User: The target is a SnoaL-like domain-containing protein from an Actinomycetes bacterium.

Target sequence: MRPSARGRARDPDPHAGAPRRPASTRLPAHRVGPGNPPEARRPRSRGRHVVSTSNLNPEALLARIERLETAEAAREASWRYAMAIDTRDFDLLAGVFAADACLTTRRGTRRSRAAIVDYYREALASPVERRHFMVNQQVTWLAPGEARMHSYFMYTFAGESTSVLGWGTYVDLIRVEDGLGAIVEKTITIDIHADSRDGWATGAAPAAAAPASERG

Starting binder: SENDIARAIVRSVTKALAGIPYTKEAEEKLIKEGLKAAAKKHGGLSPEDLEKIEKSVKTLLSLIYNQ

Predicted starting complex, target first:
């Protein structure tokens, strides 16, 4: 009963990534998966986005370009976030967040860019080697200049006595102005982590003080 | 070692936190309980050793959850 699934930003698989034009290219990819939502009521076509460009008037074409550019800007904001965290570049980090941004983690919500940067200065004070890898970035266009992105991330950090691998989920609201995305809301959930020397397969590290039974 | 003890405490704390709603008080209580258990299990830990271990535990928890 508990918790249900929450709605998460769902994205109809925007096809970002067609950056180039003309001609050449590679054969790309294939699609992003089939994405069958469970019968959700979304009557979306799952076929490829085969939109005939020969039928587009200029306004429709510009609107489609705007959607693609918005999705790219949203993803790029997350890439700058990851680089800023991994290199402890707090000027870059500040530039990724909107002035009125909110950051929510399991440990609470920080409001304003300045508060968020201050939080990260303390949180990242230990100079460990770290990397974030952003994956499965699904962008939902909400309005001109506004997108929601739901993504997974995997992270590592290592120091002289630490060796951690984990992954989690970001849900971001991104505002895009002049082609540049800024994070307005970020919610971070850490889904799993382990010291890589211990792994996750044991599942059952004993609870820290939790005596399932007081008396054992 | 002190690092091995800190890792064991972190593992226990994070597992327990996964099963309950988060509060700062719950985290602090779990850390204290882990330190107390470590002091019982590993004779010879001075108060200074326990303070170093606590600092390491808090640092690791911060690194794990601030991603």
């Amino acid at each position: 009963m508990r918790p249900s699934a929450r709605g998460r930003a769902r994205d109809p698989d925007p096809h970002a990534g067609a950056p180039r034009r003309p001609a050449s290219t590679r054969l790309p990819a294939h699609r992003v998966g089939p994405g069958n939502p469970p019968e959700a009521r979304r009557p979306r076509s799952r076929g490829r986005h085969v939109v005939s460009t020969s039928n587009l008037n200029p306004e429709a074409l510009l609107a489609r370009i705007e959607r693609l550019e918005t999705a790219e800007a949203a993803r790029e904001a997350s890439w700058r976030y990851a680089m800023a965290i991994d290199t402890r570049d707090f000027d870059l980090l500040a530039g990724v967040f909107a002035a009125d941004a909110c950051l929510t983690t399991r440990r609470g919500t920080r409001r304003s860019r300045a508060a968020i940067v201050d939080y990260y200065r303390e949180a990242l004070a230990s100079p460990v080697e770290r990397r974030h890898f952003m994956v499965n970035q699904q962008v939902t266009w909400l309005a001109p200049g506004e997108a929601r992105m739901h993504s997974y991330f995997m992270y590592t950090f290592a120091g002289e006595s630490t060796s951690v691998l984990g992954w989690g989920t970001y849900v971001d609201l991104i505002r895009v102005e002049d082609g540049l995305g800024a994070i307005v809301e970020k919610t971070i959930t850490i889904d799993i982590h382990a010291d890589s020397r211990d792994g996750w397969a044991t599942g059952a590290a004993p609870a820290a003080a939790a005596p399932a039974s007081e008396r054992g | 070692s002190e690092n091995d003890i800190a890792r064991a405490i972190v593992r226990s704390v994070t597992k327990a936190l996964a099963g309950i709603p988060y509060t700062k008080e719950a985290e602090e209580k779990l850390i204290k309980e882990g330190l107390k258990a470590a002091a019982k299990k590993h004779g010879g830990l001075s108060p200074e050793d326990l303070e170093k271990i606590e600092k390491s535990v808090k640092t690791l928890l911060s690194l794990i959850y601030n991603q």

Expert: Every structure and binding outcome here is a prediction, not a measurement.

User: What does Val13Ile/Glu27Asp do to the binder? Val13 has no steady contact, and Glu27 forms a salt bridge with target Arg107.

Expert: It is predicted to impair binding, so the starting binder remains the working design. No reliable pose emerges. Aspartate keeps the charge but may be too short for the bridge, though Ile13 could also contribute.

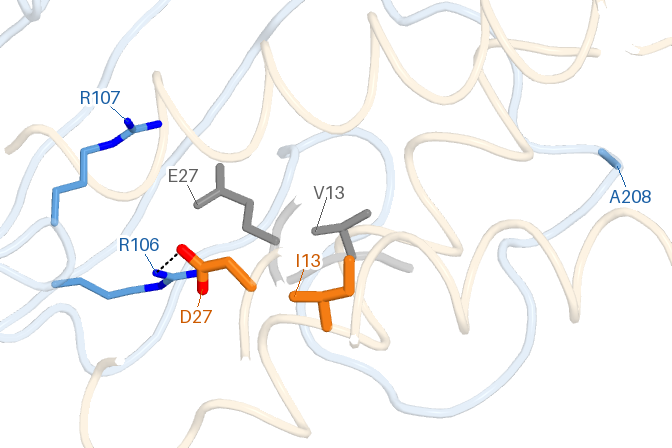
Glu27Asp and Val13Ile with target Arg106 and Arg107, old side chains in gray, new ones in orange and target residues in blue. Throughout, dashed lines are the polar contacts of just the one model drawn; the text goes by what most predictions agree on, which may be fewer bonds.

User: And Asn3Pro/Leu63Asn/Asn66Ala? On the target, Asn3 touches Ser161, Leu63 rests against Ser126, Val128 and Phe157, and Asn66 hydrogen-bonds to Tyr119 and touches Ala123.

Expert: Predicted binding is improved, making this the working design. Pro3 keeps its contact, Asn63 hydrogen-bonds to target Arg130 while still touching Phe157, and Ala66 nestles against target Tyr119 and Tyr120. A small amide and a methyl group may suit these sites, but neither is tested alone.

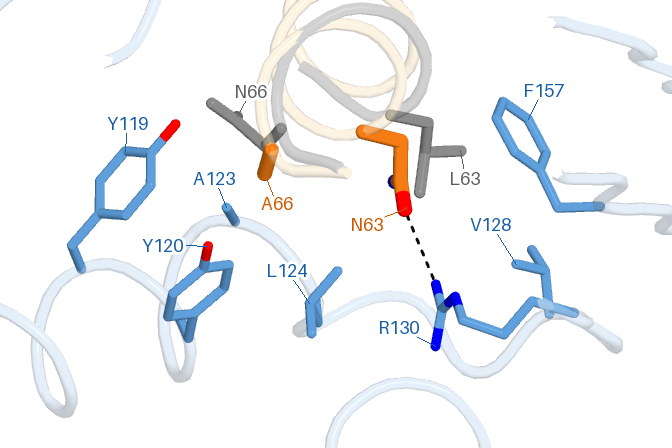
Leu63Asn and Asn66Ala with target Tyr119, Tyr120, Arg130 and Phe157.

User: What about Glu27Asn/Leu61Ala? Glu27 pairs with target Arg107, which Leu61 only grazes.

Expert: Computed binding goes down sharply, with no dependable pose. Neutral asparagine cannot form the salt bridge, and trimming Leu61 may loosen the binder's own packing.

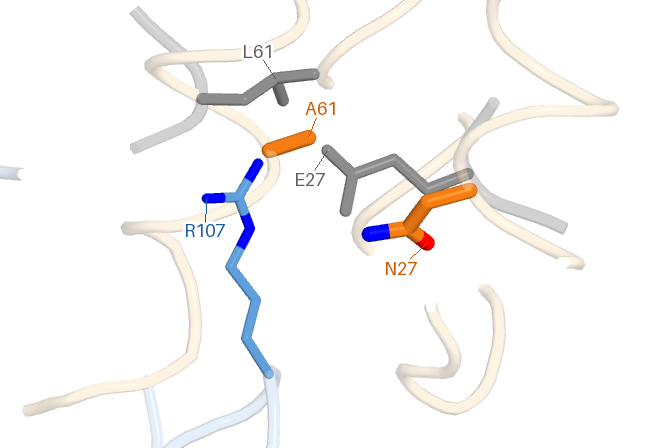
Leu61Ala and Glu27Asn with target Arg107, overlaid on the earlier design's pose.

User: How does Thr59Asp/Ile64Met fare? Thr59 brushes target Ser126, and Ile64 lies against target Phe157 and His193.

Expert: The pair is predicted to be beneficial and is carried forward. Asp59 hydrogen-bonds to Ser126, Met64 keeps the His193 contact, and binder Asn63 gains a bond to Ser126's backbone. Firmer anchoring of the third helix to that target loop may explain the gain.

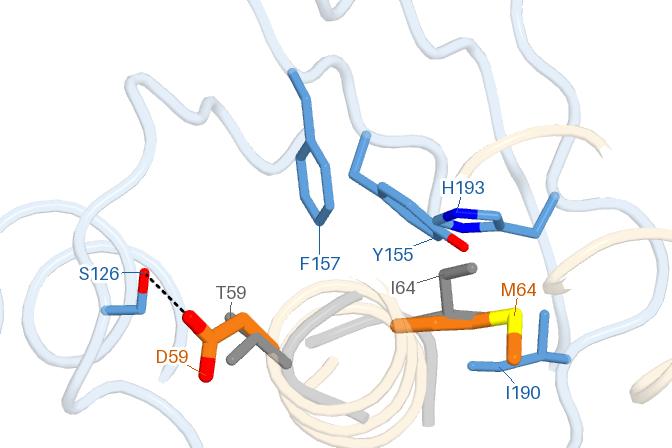
Ile64Met and Thr59Asp with target Ser126, Phe157 and His193.

User: Consider Arg11Ser/Ala18Lys/Ala66Ser. Arg11 pairs with target Asp198, Ala18 skims target Arg106, and Ala66 sits against target Tyr120 and Leu124.

Expert: This is predicted to be very harmful. Lys18 reaches the backbone of target Asp191 and Ser66 touches target Tyr119 and Tyr120, but Ser11 has no steady partner. Binder Asp59 and Ser62 also lose their hydrogen bonds. The missing salt bridge and a hydroxyl in a largely nonpolar site are both plausible causes.

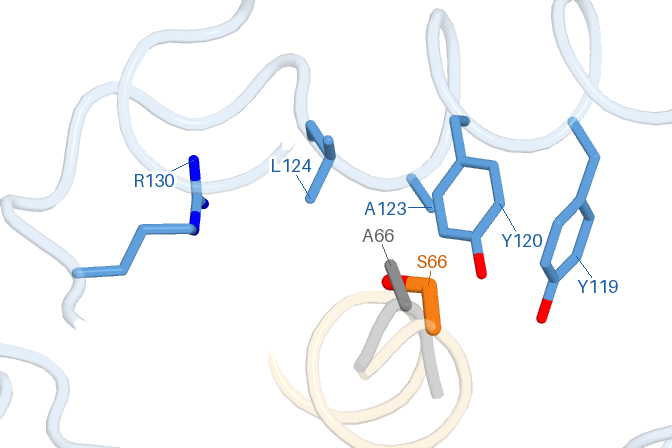
Ala66Ser with target Tyr119, Tyr120 and Leu124.

User: What happens with Ile20Gln/Asp59Tyr? Ile20's backbone hydrogen-bonds to target Arg106, and Asp59 bonds to target Ser126.

Expert: Predicted binding is reduced. Gln20 keeps the backbone bond and Tyr59 bonds to the backbone of target Ala123 and Ser126, but the pose shifts and binder Asn63 loses its Ser126 bond. The bulky ring may displace the helix.

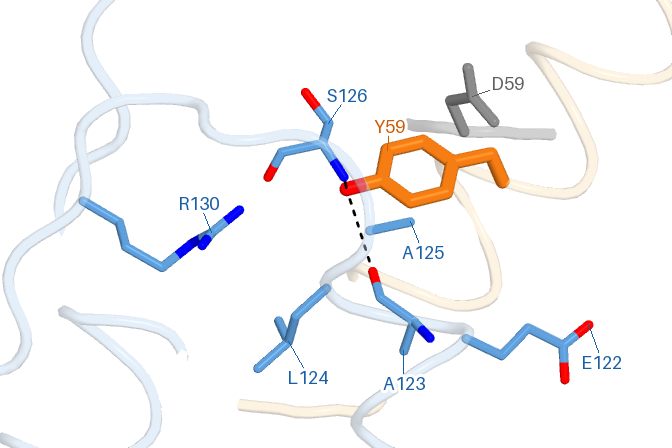
Asp59Tyr with target Ala123 and Ser126.

User: And Pro3Thr/Tyr65His/Gln67Tyr? Pro3 touches target Ser161, while Tyr65 contacts target Arg106, Arg107 and Tyr119. Gln67 hydrogen-bonds to target Tyr81, His132 and Tyr170, amid Phe153, Tyr155, Phe157 and Ile190.

Expert: Computed binding goes down steeply, and the placement becomes uncertain. Tyrosine may be too large for the pocket enclosing the binder's end, although His65 or Thr3 could share the blame.

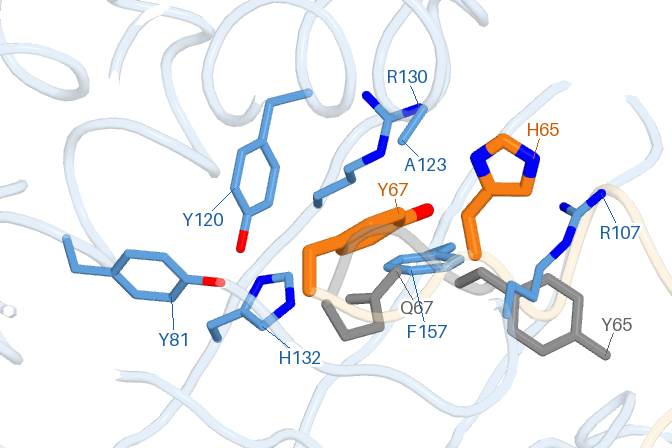
Gln67Tyr and Tyr65His with target Tyr81, Arg107 and His132.

User: What of Arg7Phe/Ala18Leu/Asn63Leu? Arg7 pairs with target Asp198, Ala18 grazes target Arg106, and Asn63 bonds to target Ser126 and Arg130.

Expert: The variant is predicted to be strongly deleterious, with no trustworthy pose. Nonpolar side chains cannot supply that salt bridge or those hydrogen bonds, which probably matters.

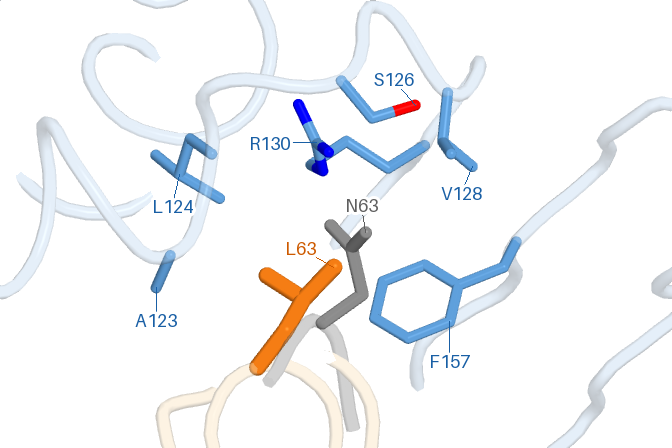
Asn63Leu with target Ser126, Arg130 and Phe157.

User: How about Tyr22Gln/Tyr65Ile? Both tyrosines lie against target Arg106 and Arg107, and Tyr65's backbone bonds to target Tyr119.

Expert: Predicted binding is greatly reduced. Gln22 touches only Arg106, Ile65 only Arg107, and binder Ser62 loses its Arg107 bond. Aromatic rings pair well with arginines, so losing Tyr65's ring, along with its backbone bond, may be costly.

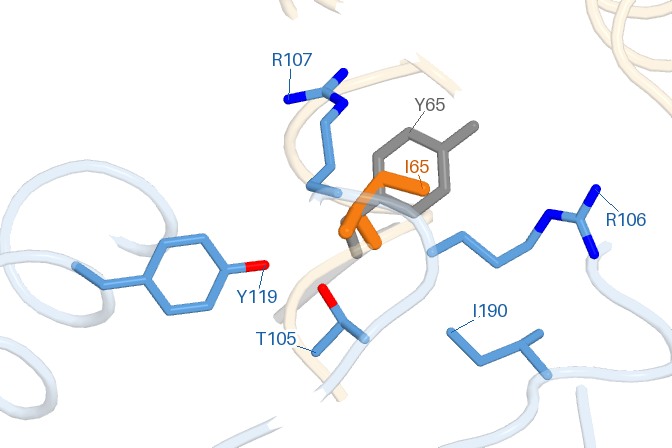
Tyr65Ile with target Arg106, Arg107 and Tyr119.

User: Take Asp4Glu/Pro21Ser/Leu61Arg. The old residues make only glancing contact with target Arg215, Arg106 and Arg107, respectively.

Expert: It is predicted to impair binding severely, leaving no reliable pose. Such faint contacts do not explain that. Arg61 might repel Arg107, or losing proline might slacken the binder's loop.

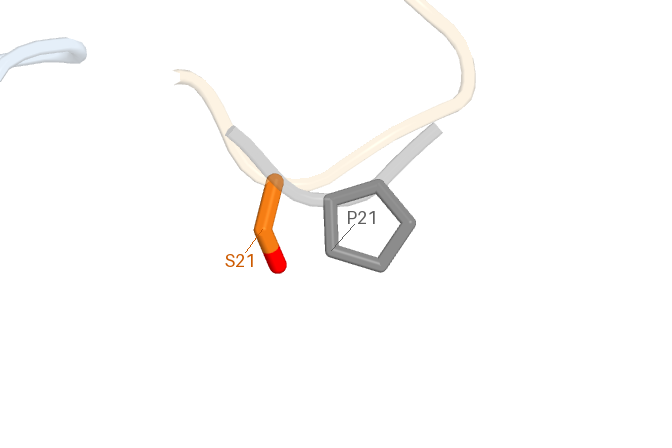
Pro21Ser, with no target residue close enough to draw.

User: And Lys15Leu/Ala18Glu/Glu27Lys? Lys15 has no steady partner, Ala18 skims target Arg106, and Glu27 pairs with target Arg107.

Expert: Computed binding goes down a long way, and the pose is unsettled. Charge reversal is a likely cause, since Lys27 would repel Arg107.

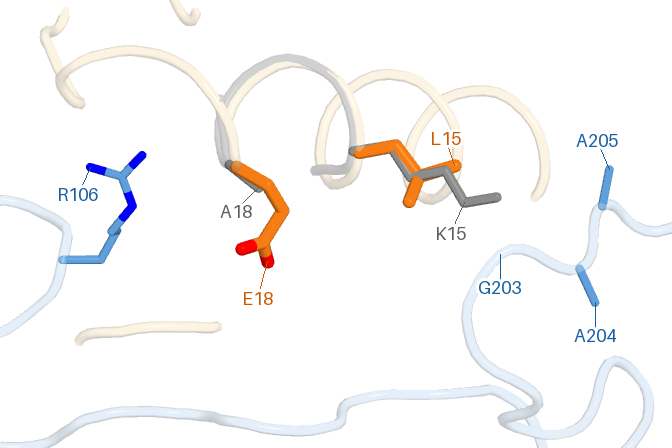
Ala18Glu and Lys15Leu with target Arg106, overlaid on the earlier design's pose.

User: What does Thr14Glu/Ser62Asn do? Thr14 has no steady contact now, while Ser62 hydrogen-bonds to target Arg107 and touches target Ala123.

Expert: It is predicted to be helpful and becomes the working design. Glu14 finds no partner, Asn62 keeps both contacts, and binder Asn63 adds a backbone bond to target Arg130. The helix may sit better, but the contacts explain little.

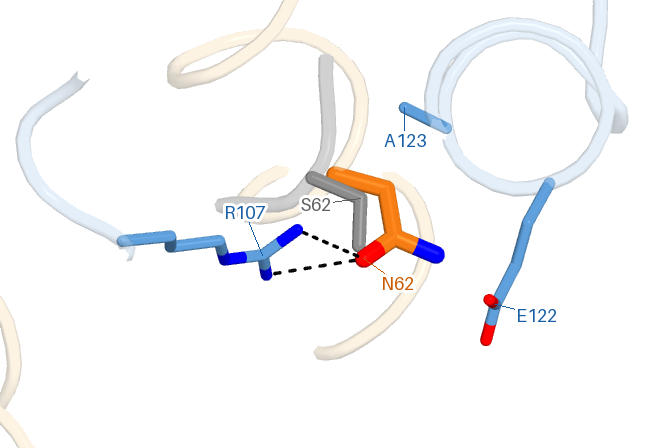
Ser62Asn with target Arg107 and Ala123.

User: What about Glu27Asp/Leu61Ala? Glu27 still pairs with target Arg107, and Leu61 brushes it.

Expert: The pair is predicted to be highly deleterious, with no credible pose. Every replacement of Glu27 accompanies a loss, suggesting that both length and charge matter, though it never changes alone.

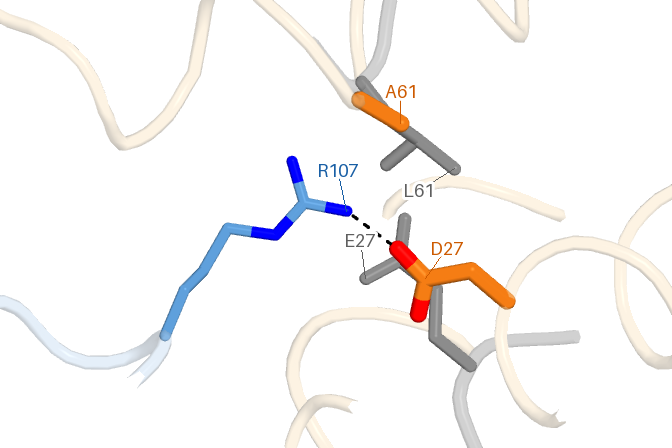
Glu27Asp and Leu61Ala with target Arg107.

User: How does Arg11Lys/Tyr22Asn/Val57Ala fare? Arg11 pairs with target Asp198, Tyr22 lies against target Arg106 and Arg107, and Val57 has no steady contact.

Expert: It is predicted to improve binding, and all three mutations carry forward. Lys11 preserves the salt bridge, Asn22 touches only Arg106, and Ala57 stays clear of the target. No new contact explains the gain, but the ring at 22 appears dispensable.

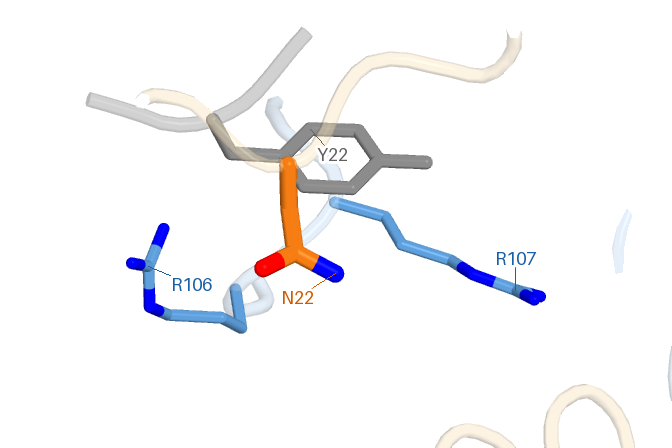
Tyr22Asn with target Arg106 and Arg107.

User: And Lys24Gln/Leu61Met/Met64Ile? Lys24 forms a salt bridge with target Glu122, Leu61 grazes target Arg107, and Met64 touches target His193.

Expert: Computed binding goes down. Gln24 rests on Arg107, Met61 remains peripheral, and Ile64 adds contacts with target Tyr155 and Phe157. These apparently cannot offset losing the salt bridge and the backbone bonds from binder Leu17, Ile20 and Tyr65.

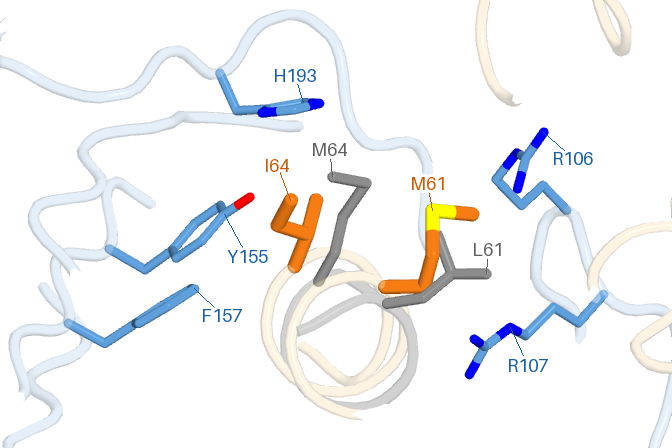
Met64Ile and Leu61Met with target Arg107, Tyr155, Phe157 and His193.

User: Consider Ala18Ser/Asn63Arg/Gln67Glu. Ala18 skims target Arg106, Asn63 bonds to target Ser126 and Arg130, and Gln67 fills the pocket by target His132.

Expert: Predicted binding is sharply reduced, with no dependable pose. Arg63 may crowd and repel Arg130, while Glu67 would probably bury a charge among aromatic rings.

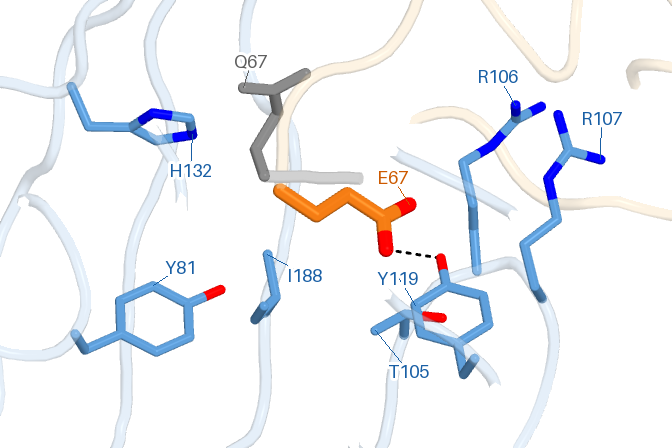
Gln67Glu with target Tyr81 and His132.

User: What happens with Arg7Leu/Asn22Gln/Ala66Leu? On the target, Arg7 pairs with Asp195 and Asp198, Asn22 touches Arg106, and Ala66 contacts Tyr120, Ala123 and Leu124.

Expert: This is predicted to be very harmful, and the placement is unreliable. Leu7 cannot form salt bridges, and Leu66 may overfill a tight site.

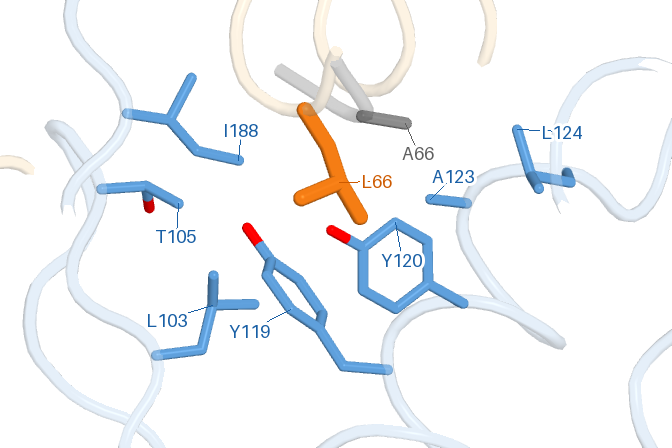
Ala66Leu with target Tyr120, Ala123 and Leu124.

User: And Lys24Tyr/Asp59Ile/Asn63Asp? Lys24 pairs with target Glu122, Asp59 bonds to target Ser126, and Asn63 bonds to both Ser126 and target Arg130.

Expert: Computed binding goes down heavily. The pose shifts, Tyr24 leans on target Arg107, and Ile59 merely touches Ser126. Asp63 forms a salt bridge with Arg130, which apparently cannot replace the lost Glu122 pairing and Ser126 bonds.

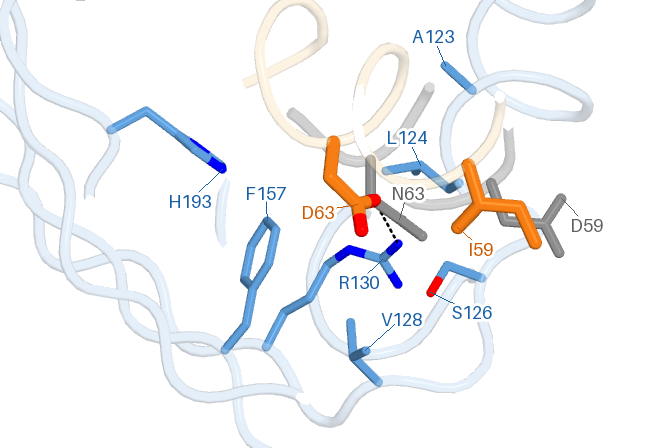
Asn63Asp and Asp59Ile with target Ser126, Arg130 and Phe157.

User: Which design is best overall, and what does this target want?

Expert: The best is the working design reached with Arg11Lys/Tyr22Asn/Val57Ala. Its predicted binding is greatly improved over the start, with a confidently modelled interface.

Final binder: SEPDIARAIVKSVEKALAGIPNTKEAEEKLIKEGLKAAAKKHGGLSPEDLEKIEKSAKDLLNNMYAQ

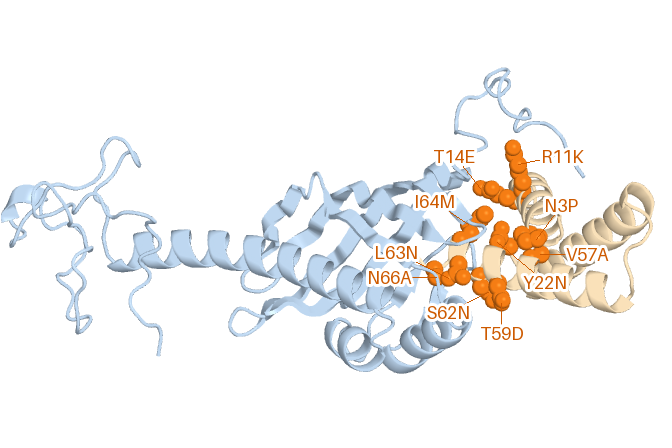
The final complex, with the target pale blue, the binder pale orange and side chains that differ from the start as orange spheres.

Mutations always come in groups, so individual preferences are inferences. The predictions favor a binder ending in neutral Gln67, enclosed in the target's aromatic pocket and bonded through its backbone to Tyr81, His132 and Tyr170. Before it, they favor small Ala66 against target Tyr120 and Leu124, aromatic Tyr65 against target Arg106 and Arg107, and Met64 on target His193. Compact polar Asp59, Asn62 and Asn63 supply hydrogen bonds to target Ser126, Arg107 and Arg130.

Elsewhere they favor complementary charges, with binder Arg7 and Lys11 facing target Asp195 and Asp198, Lys24 facing target Glu122, and Glu27 facing target Arg107. The backbone at binder positions 17 and 20 holds target Arg106. They disfavor removing those charges, shortening Glu27, replacing Leu61, adding bulk at 59, 66 or 67, and placing a charged or nonpolar side chain at 63.